Fitting a nanobody to a DUF5318 domain-containing protein

A surface that mixes aromatic rings with charged groups poses a double problem: a binder must cover the nonpolar parts closely while leaving the polar groups either hydrated or paired. The site on a DUF5318 domain-containing protein from an Acidimicrobiaceae bacterium was such a surface, assembled from strands, helices and loops. The binder was a nanobody. All structures and binding effects described here were computed, and none was measured.

Target sequence: MAIGPATRGLVPDPRPADVDYRLVRQGRLTAFRNGVLARDLVCDAQPMLRRNAHHCGKRTGETCPVCEEYELAHVVYVFGPRLPAHGRCLSAPGELARYDARPGTFAVYTVEVCAACAWNHLVRVSSIGRG

Starting nanobody: QVQLVESGGGLVQAGGSLRLSCAASGITLSIYFVAWYRQDPGKQRALVARIFPGDITIYDDSVKGRFTISRDNAKNTVHLQMNSLKPEDTAVYYCNAELGPFQPGYWGQGTQVTVSS

Predicted complex (target, then binder):
Amino acid sequence: MAIGPATRGLVPDPRPADVDYRLVRQGRLTAFRNGVLARDLVCDAQPMLRRNAHHCGKRTGETCPVCEEYELAHVVYVFGPRLPAHGRCLSAPGELARYDARPGTFAVYTVEVCAACAWNHLVRVSSIGRG
Amino acid sequence: QVQLVESGGGLVQAGGSLRLSCAASGITLSIYFVAWYRQDPGKQRALVARIFPGDITIYDDSVKGRFTISRDNAKNTVHLQMNSLKPEDTAVYYCNAELGPFQPGYWGQGTQVTVSS
């Protein structure tokens, strides 16, 4: 039995070629906690992103680092040929695998979002497709 | 203040080349996805090319193989190398930088590209 591709779930598995935003995230949180960044500059998820986190997000088991009360969700967007300029939010397992099987190169954004307080940050950017 | 400034446009004969530049101040482009859009008279802006963090690139089908988007992080600049230019490539080209989905983005004022027969 073959192991399925890293794109079988809703959220892509991390790969070495991915761009990881963990250090950038830590820097923004440190600036917020030290009073350098105001809360409304870190809790700035737009309404559509918050809605997508609520309806389409994958639960993380991790608590929001700003409000410290609600669980973070991962929201996945795909960008690429013949897709809207603002990307397409994925809502179902298997969608990543369909894009991964297509000709071309697709960028996949994994975003963490607190739907309650509007904290949001990139987690990583991945590349999929048969390009 | 955040500012994106395009340069490198102009008049060129068909088959020629141009190199557009988008220089940023007030933000670090390396963490933004940066795109070139074009606008034809009377039409909405259309995506030409986009570069993501980690240098993943996406192109409109009409420019694949002719245009190359690239990033120079040391100069905080993104470029569009435009080769084998056609009269159809005539448009105003705009630089756009966004940090994530549905986040406010920044736009430059545009640079005119004109390709003569």
């Amino acid at each position: 039995m073959a192991i399925g591709p890293a794109t079988r779930g809703l959220v892509p598995d991390p790969r070495p070629a991915d761009v990881d935003y963990r250090l950038v995230r830590q820097g923004r949180l440190t600036a917020f906690r030290n009073g350098v960044l105001a809360r409304d500059l870190v809790c700035d998820a737009q309404p559509m992103l918050r809605r997508n986190a609520h309806h389409c997000g994958k639960r993380t088991g991790e608590t929001c680092p700003v409000c410290e009360e609600y669980e973070l969700a991962h929201v996945v967007y795909v960008f690429g040929p013949r897709l809207p300029a603002h990307g397409r939010c994925l809502s179902a397992p298997g969608e990543l695998a369909r894009y991964d099987a297509r000709p071309g190169t697709f960028a996949v954004y994994t975003v963490e979002v607190c739907a309650a307080c509007a904290w949001n940050h990139l987690v990583r950017v991945s590349s999929i497709g048969r390009g | 203040q955040v500012q994106l400034v395009e340069s490198g446009g102009g008049l060129v004969q068909a088959g020629g080349s141009l190199r557009l530049s988008c220089a940023a101040s007030g933000i670090t482009l390396s963490i933004y996805f940066v795109a070139w859009y074009r606008q034809d008279p009377g039409k909405q802006r259309a995506l030409v090319a986009r570069i993501f963090p980690g240098d993943i690139t996406i192109y409109d089908d009409s420019v694949k193989g002719r245009f190359t988007i690239s990033r120079d992080n040391a100069k905080n600049t993104v470029h569009l190398q435009m080769n084998s230019l056609k009269p159809e490539d005539t448009a105003v080209y705009y630089c756009n930088a966004e940090l994530g989905p549905f986040q406010p983005g920044y736009w430059g004022q545009g640079t005119q590209v004109t390709v003569s027969s």

Residues are numbered sequentially along each chain, without an antibody numbering scheme. At the outset, the binder's F33, F52 and P101 lay against the target's strands around Y109, and its R50 and D61 made polar contacts with the target's A85 and R82. Each step altered the baseline, meaning the best design up to that point.

The first step changed I to Q at position 56, in CDR2, where the isoleucine rested on the target's S127. The substitution lowered the predicted affinity, and the complex could not be modelled reliably. A flexible amide may have been a poor replacement for a compact hydrocarbon against this strand. The starting design remained the baseline.

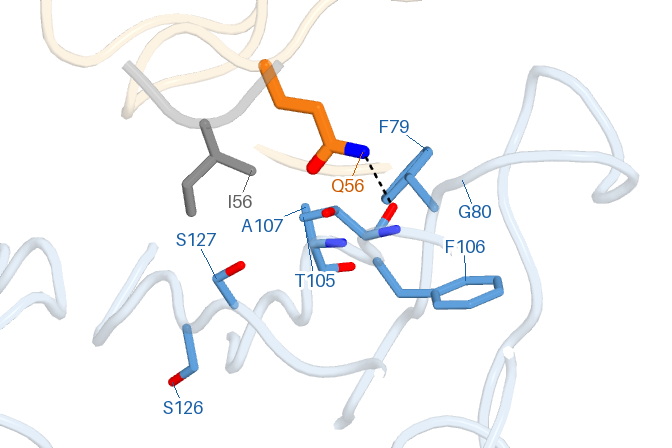
I to Q at position 56, with the old side chain gray, the new one orange and target residues, including F79, A107 and S127, blue. Only one of the repeated predictions is pictured each time, with dashes for its possible hydrogen bonds; the description keeps to bonds found in a majority of the models.

The next step made two substitutions in CDR3: G to Y at position 100 and F to L at position 102. The glycine grazed the target's Y109, and the phenylalanine lay against its Q46, M48, Y77 and H86. Following these changes, the target was expected to be bound about as well as by the baseline, which was kept. The tyrosine reached the target's Y109, V111, H121 and L122 and hydrogen-bonded to N120, while the leucine held all its predecessor's partners except Q46. Losses elsewhere, including the salt bridge from the binder's D61, may have offset the gains.

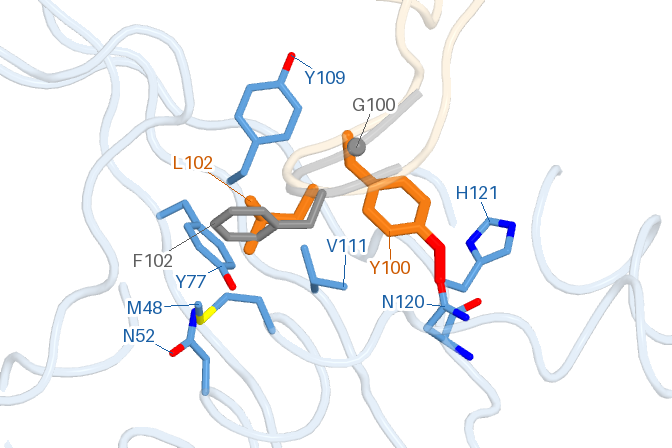
G to Y at position 100 and F to L at position 102, near target residues M48, Y77, Y109 and N120.

Then came P to F at position 101, where the proline nestled among the target's Y77, F79, Y109 and V111. For this variant the computed strength of binding shrank sharply, and it was dropped. No dependable pose emerged. Proline both restrains a loop and presents a small nonpolar ring, so phenylalanine probably sacrificed the loop's shape, overfilled the space, or both.

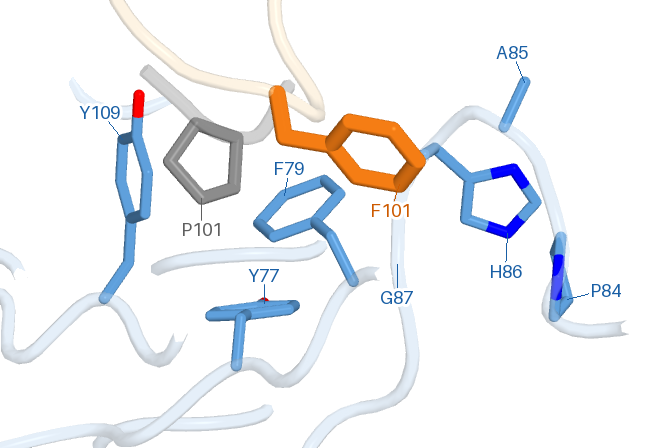
P to F at position 101, laid onto the earlier pose, with target residues Y77, F79 and Y109.

In CDR2, T to A at position 57 replaced a threonine that only brushed the target's T105. The variant was predicted to bind on par with the baseline and was not adopted. The alanine had no lasting contact, though the binder's neighboring I56 now touched T105. The threonine had apparently contributed little.

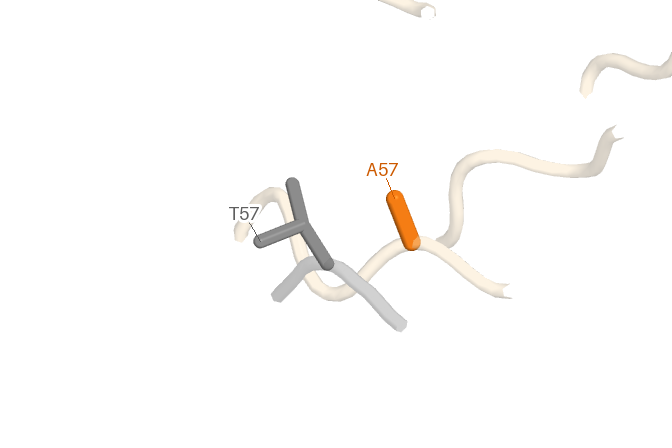
T to A at position 57, with no target residue near enough to be drawn.

The change of F to R at position 52 involved a ring seated on the target's F79, A107 and Y109. It greatly lowered the predicted affinity and was discarded. The variant's placement was uncertain, but the likely difficulty was burying a charge, without a counter-charge, on a largely nonpolar patch.

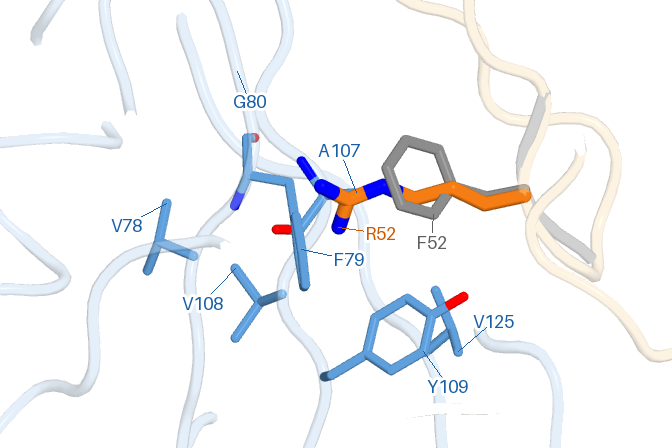
F to R at position 52, laid onto the earlier pose, with target residues F79, A107 and Y109.

Another step tried F to H at position 102, the ring beside the target's Q46, M48, Y77 and H86. Afterward the target was expected to be held about as well as before, so the baseline stood. Histidine retained M48, Y77 and H86 and exchanged Q46 for L49. Together with the earlier leucine, this suggested a recess that accepted side chains of differing shape and polarity.

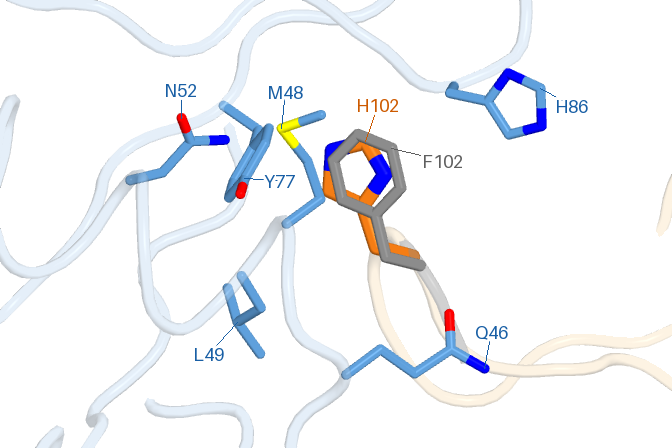
F to H at position 102, among target residues M48, L49, Y77 and H86.

Next, I to Y at position 58 was combined with Q to L at position 103. The isoleucine lay on the target's G80, and the glutamine hydrogen-bonded to its N120. The modelled strength of binding fell, and neither substitution was retained. With no trustworthy structure, the cause stayed open: leucine could not make the side-chain hydrogen bond, and tyrosine may have been too bulky.

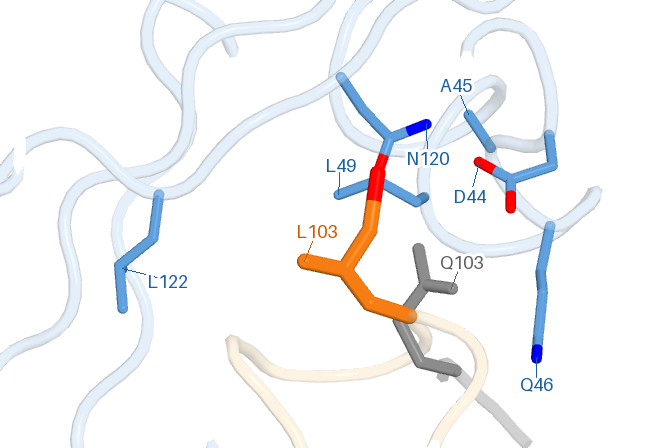
Q to L at position 103, near target residues D44, Q46 and N120.

Further along CDR3, P to A at position 104 replaced a proline at the fringe of the target's Q46. Predicted binding was on par with the baseline, which stayed in place. Alanine touched Q46 just as lightly. Unlike the proline at position 101, this one seemed dispensable.

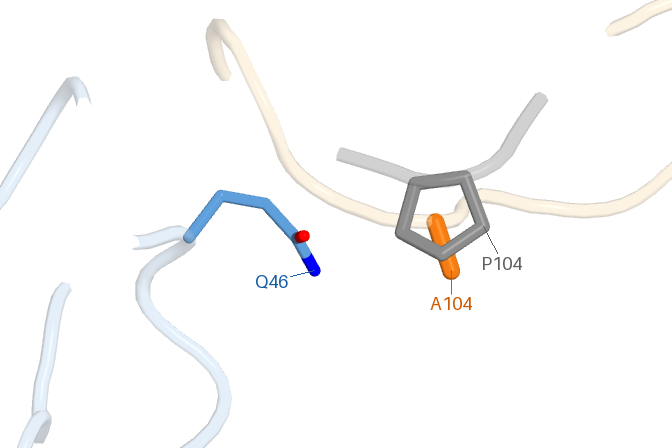
P to A at position 104, beside the target's Q46.

The same lightly engaged proline was the subject of P to Y at position 104. This raised the predicted affinity, and the variant became the baseline. The tyrosine lay against the target's D44 and Q46, and its backbone hydrogen-bonded to D44. Elsewhere the binder's L99 gained contact with the target's R28, although the D61 salt bridge was lost. Replacing proline frees a backbone NH, but alanine had done that without benefit, so the larger side chain probably mattered.

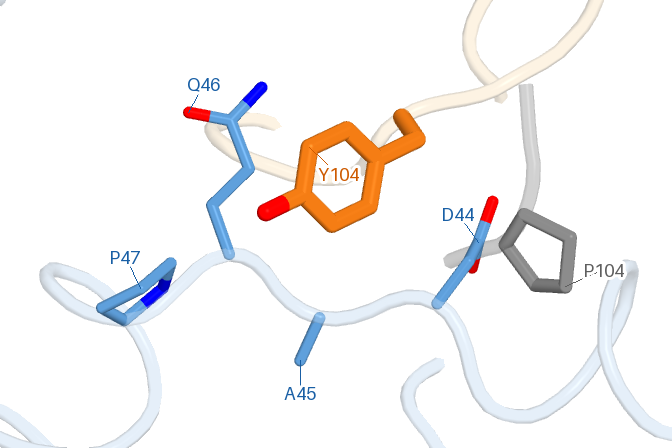
P to Y at position 104, with the old binder laid onto the new pose, beside target residues D44 and Q46.

On this baseline, I to A at position 58 was paired with F to L at position 102. The isoleucine now touched the target's A85, and the phenylalanine met its M48, L49, Y77 and H86. The target was expected to be bound about equally well, and the pair was set aside. Alanine lost steady contact, while leucine gave up H86 but preserved a main-chain hydrogen bond to Q46. Neither original side chain appeared essential.

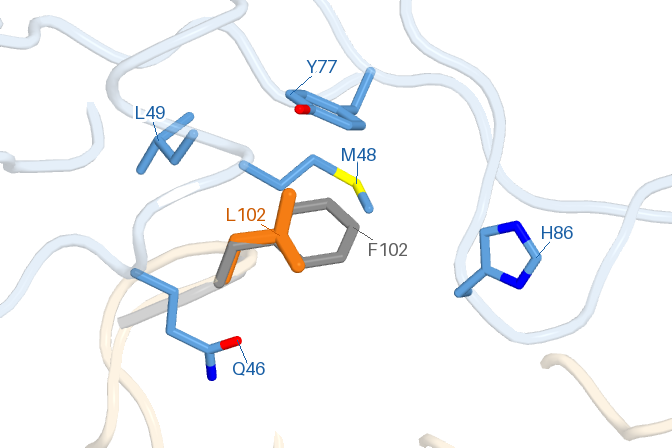
F to L at position 102, with target residues Q46, M48, L49, Y77 and H86.

The substitution of F to Y at position 52 added a hydroxyl to the ring lying on the target's F79 and Y109. The computed strength of binding declined, so phenylalanine stayed. Tyrosine kept both partners and added A107, while the binder's P53 lost touch with the target's Y109. The hydroxyl found no hydrogen-bonding partner on the target. Like the arginine result, this suggested that polar groups were costly to bury here.

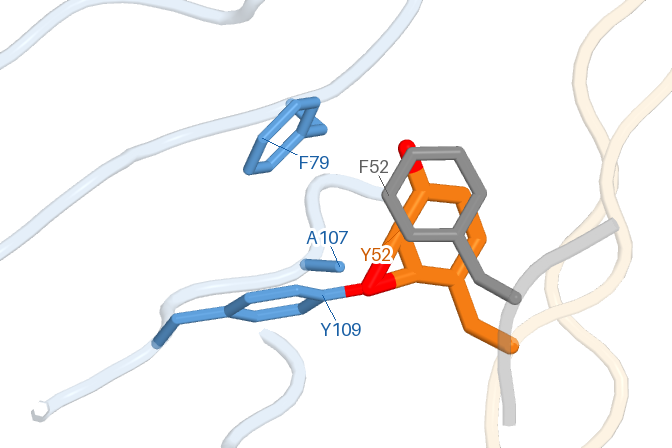
F to Y at position 52, against target residues F79, A107 and Y109.

A further step joined L to Y at position 99 with P to F at position 101. The leucine contacted the target's V24, R28 and H121, and the proline its Y77, F79 and V111. The variant was predicted to bind far more weakly than the baseline and was rejected. Its pose was unresolved. Phenylalanine at position 101 had already been damaging alone and could have accounted for the loss, leaving the tyrosine's effect unknown.

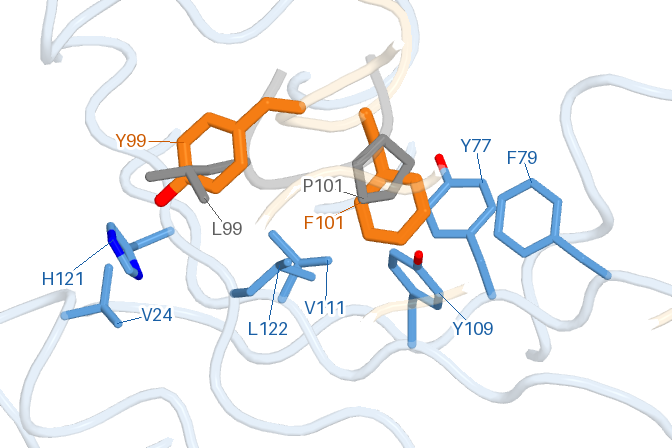
L to Y at position 99 and P to F at position 101, near target residues V24, Y77, F79, Y109 and H121.

Aromatic rings were also introduced by I to W at position 56 and L to F at position 99. The isoleucine rested on the target's A107, and the leucine on its V24, R28 and H121. Together they cut the predicted affinity severely, and neither was carried forward. No convincing complex was obtained. Crowding by tryptophan was plausible, since position 56 had already proved sensitive, but the two effects could not be separated.

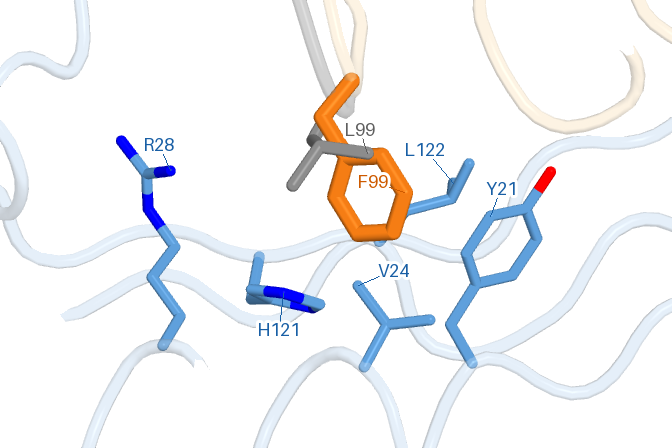
L to F at position 99, near target residues V24, R28 and H121.

The following step changed Y to Q at position 32, in CDR1, and Y to T at position 104. The first tyrosine skimmed the target's R28, and the second engaged its D44 and Q46. The target was then expected to be bound far less well, so both tyrosines remained. The binding geometry could not be established. Losing the ring at position 104 may have undone the earlier gain, though position 32 could also have helped support the binder's loops.

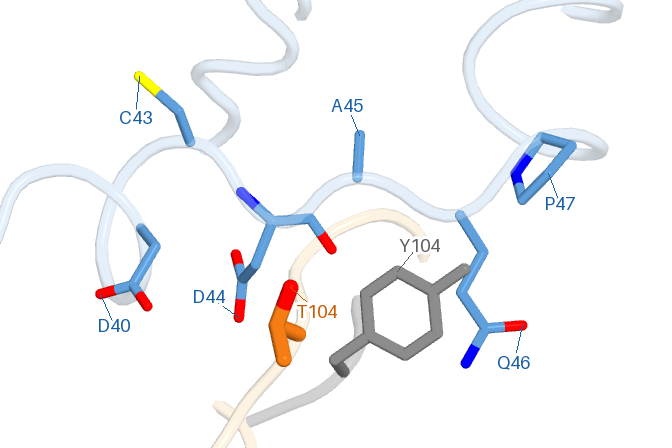
Y to T at position 104, laid onto the earlier pose, with target residues D44, A45 and Q46.

Then L to Y at position 99 was made alone, again replacing the leucine against the target's V24, R28 and H121. The modelled strength of binding persisted at about the same level, and the baseline was unchanged. Tyrosine gave up V24, stayed against R28 and H121, and hydrogen-bonded to H121, apparently an even trade. This pointed to position 101 as the main liability in the earlier pairing.

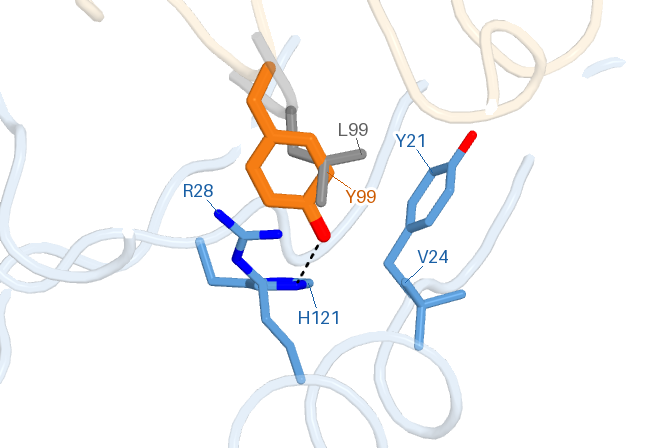
L to Y at position 99, with target residues V24, R28 and H121.

Another step combined E to M at position 98 with L to R at position 99. The glutamate had only glancing contact with the target's Q46, while the leucine still met V24, R28 and H121. The variant was predicted to bind more strongly and became the baseline. Methionine merely grazed the target's A85. Arginine formed a salt bridge with D44 and hydrogen bonds with N120 and Y109, despite lying close to the like-charged R28. The pose shifted, bringing the binder's P53 onto the target's L122 and its I56 onto V125. Pairing with D44 plausibly outweighed the repulsion, but removing the glutamate's charge may also have helped, and neither substitution was tested alone.

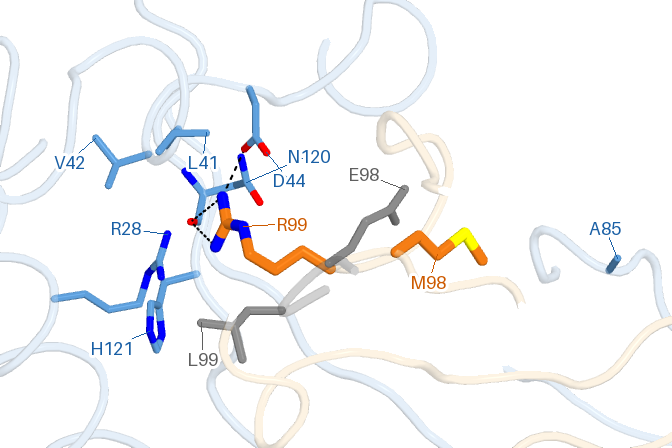
E to M at position 98 and L to R at position 99, with target residues R28, D44, A85 and N120.

In CDR1, F to M at position 33 replaced a ring lying on the target's F79 and Y109. This raised the predicted affinity greatly, and the substitution was kept. Methionine had the same partners, while the binder's I31 regained the target's V24 and its F52 regained Y109. A slimmer, more flexible nonpolar chain probably let these neighbors settle closer, although the contacts alone did not explain the size of the gain.

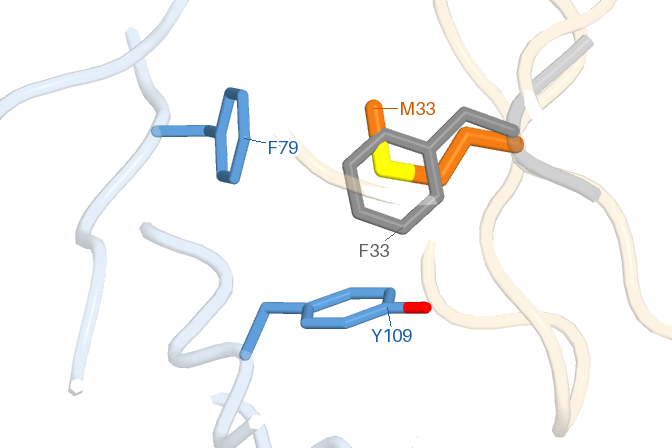
F to M at position 33, against target residues F79 and Y109.

That variant, carrying M33, M98, R99 and Y104, was the best overall. Its interface was modelled with confidence, and its predicted binding was far stronger than that of the starting design.

Final nanobody: QVQLVESGGGLVQAGGSLRLSCAASGITLSIYMVAWYRQDPGKQRALVARIFPGDITIYDDSVKGRFTISRDNAKNTVHLQMNSLKPEDTAVYYCNAMRGPFQYGYWGQGTQVTVSS

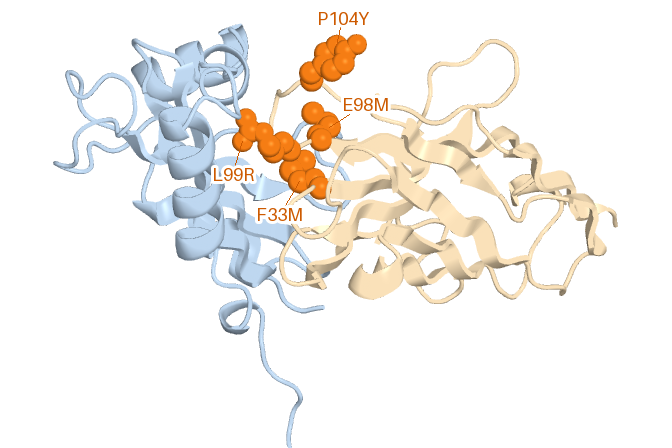
The final complex, with the target pale blue, the binder pale orange and side chains that differ from the start shown as orange spheres.

The predictions favored a closely fitted nonpolar core over the target's Y77, F79 and Y109, supplied by a flexible methionine at binder position 33, phenylalanine at 52 and proline at 101, with isoleucine at 56 on the adjoining strands. Around it they favored polar partners for the target's D44 and N120: arginine at binder position 99, accompanied by methionine at 98, and glutamine at 103. Tyrosine was preferred at 104, although its contacts with D44 were not evident in the final model. Positions 57 and 102 were tolerant of the replacements tried. The changes to avoid, by these predictions, were a charge or hydroxyl at 52, an amide at 56 and a bulky ring in place of the proline at 101.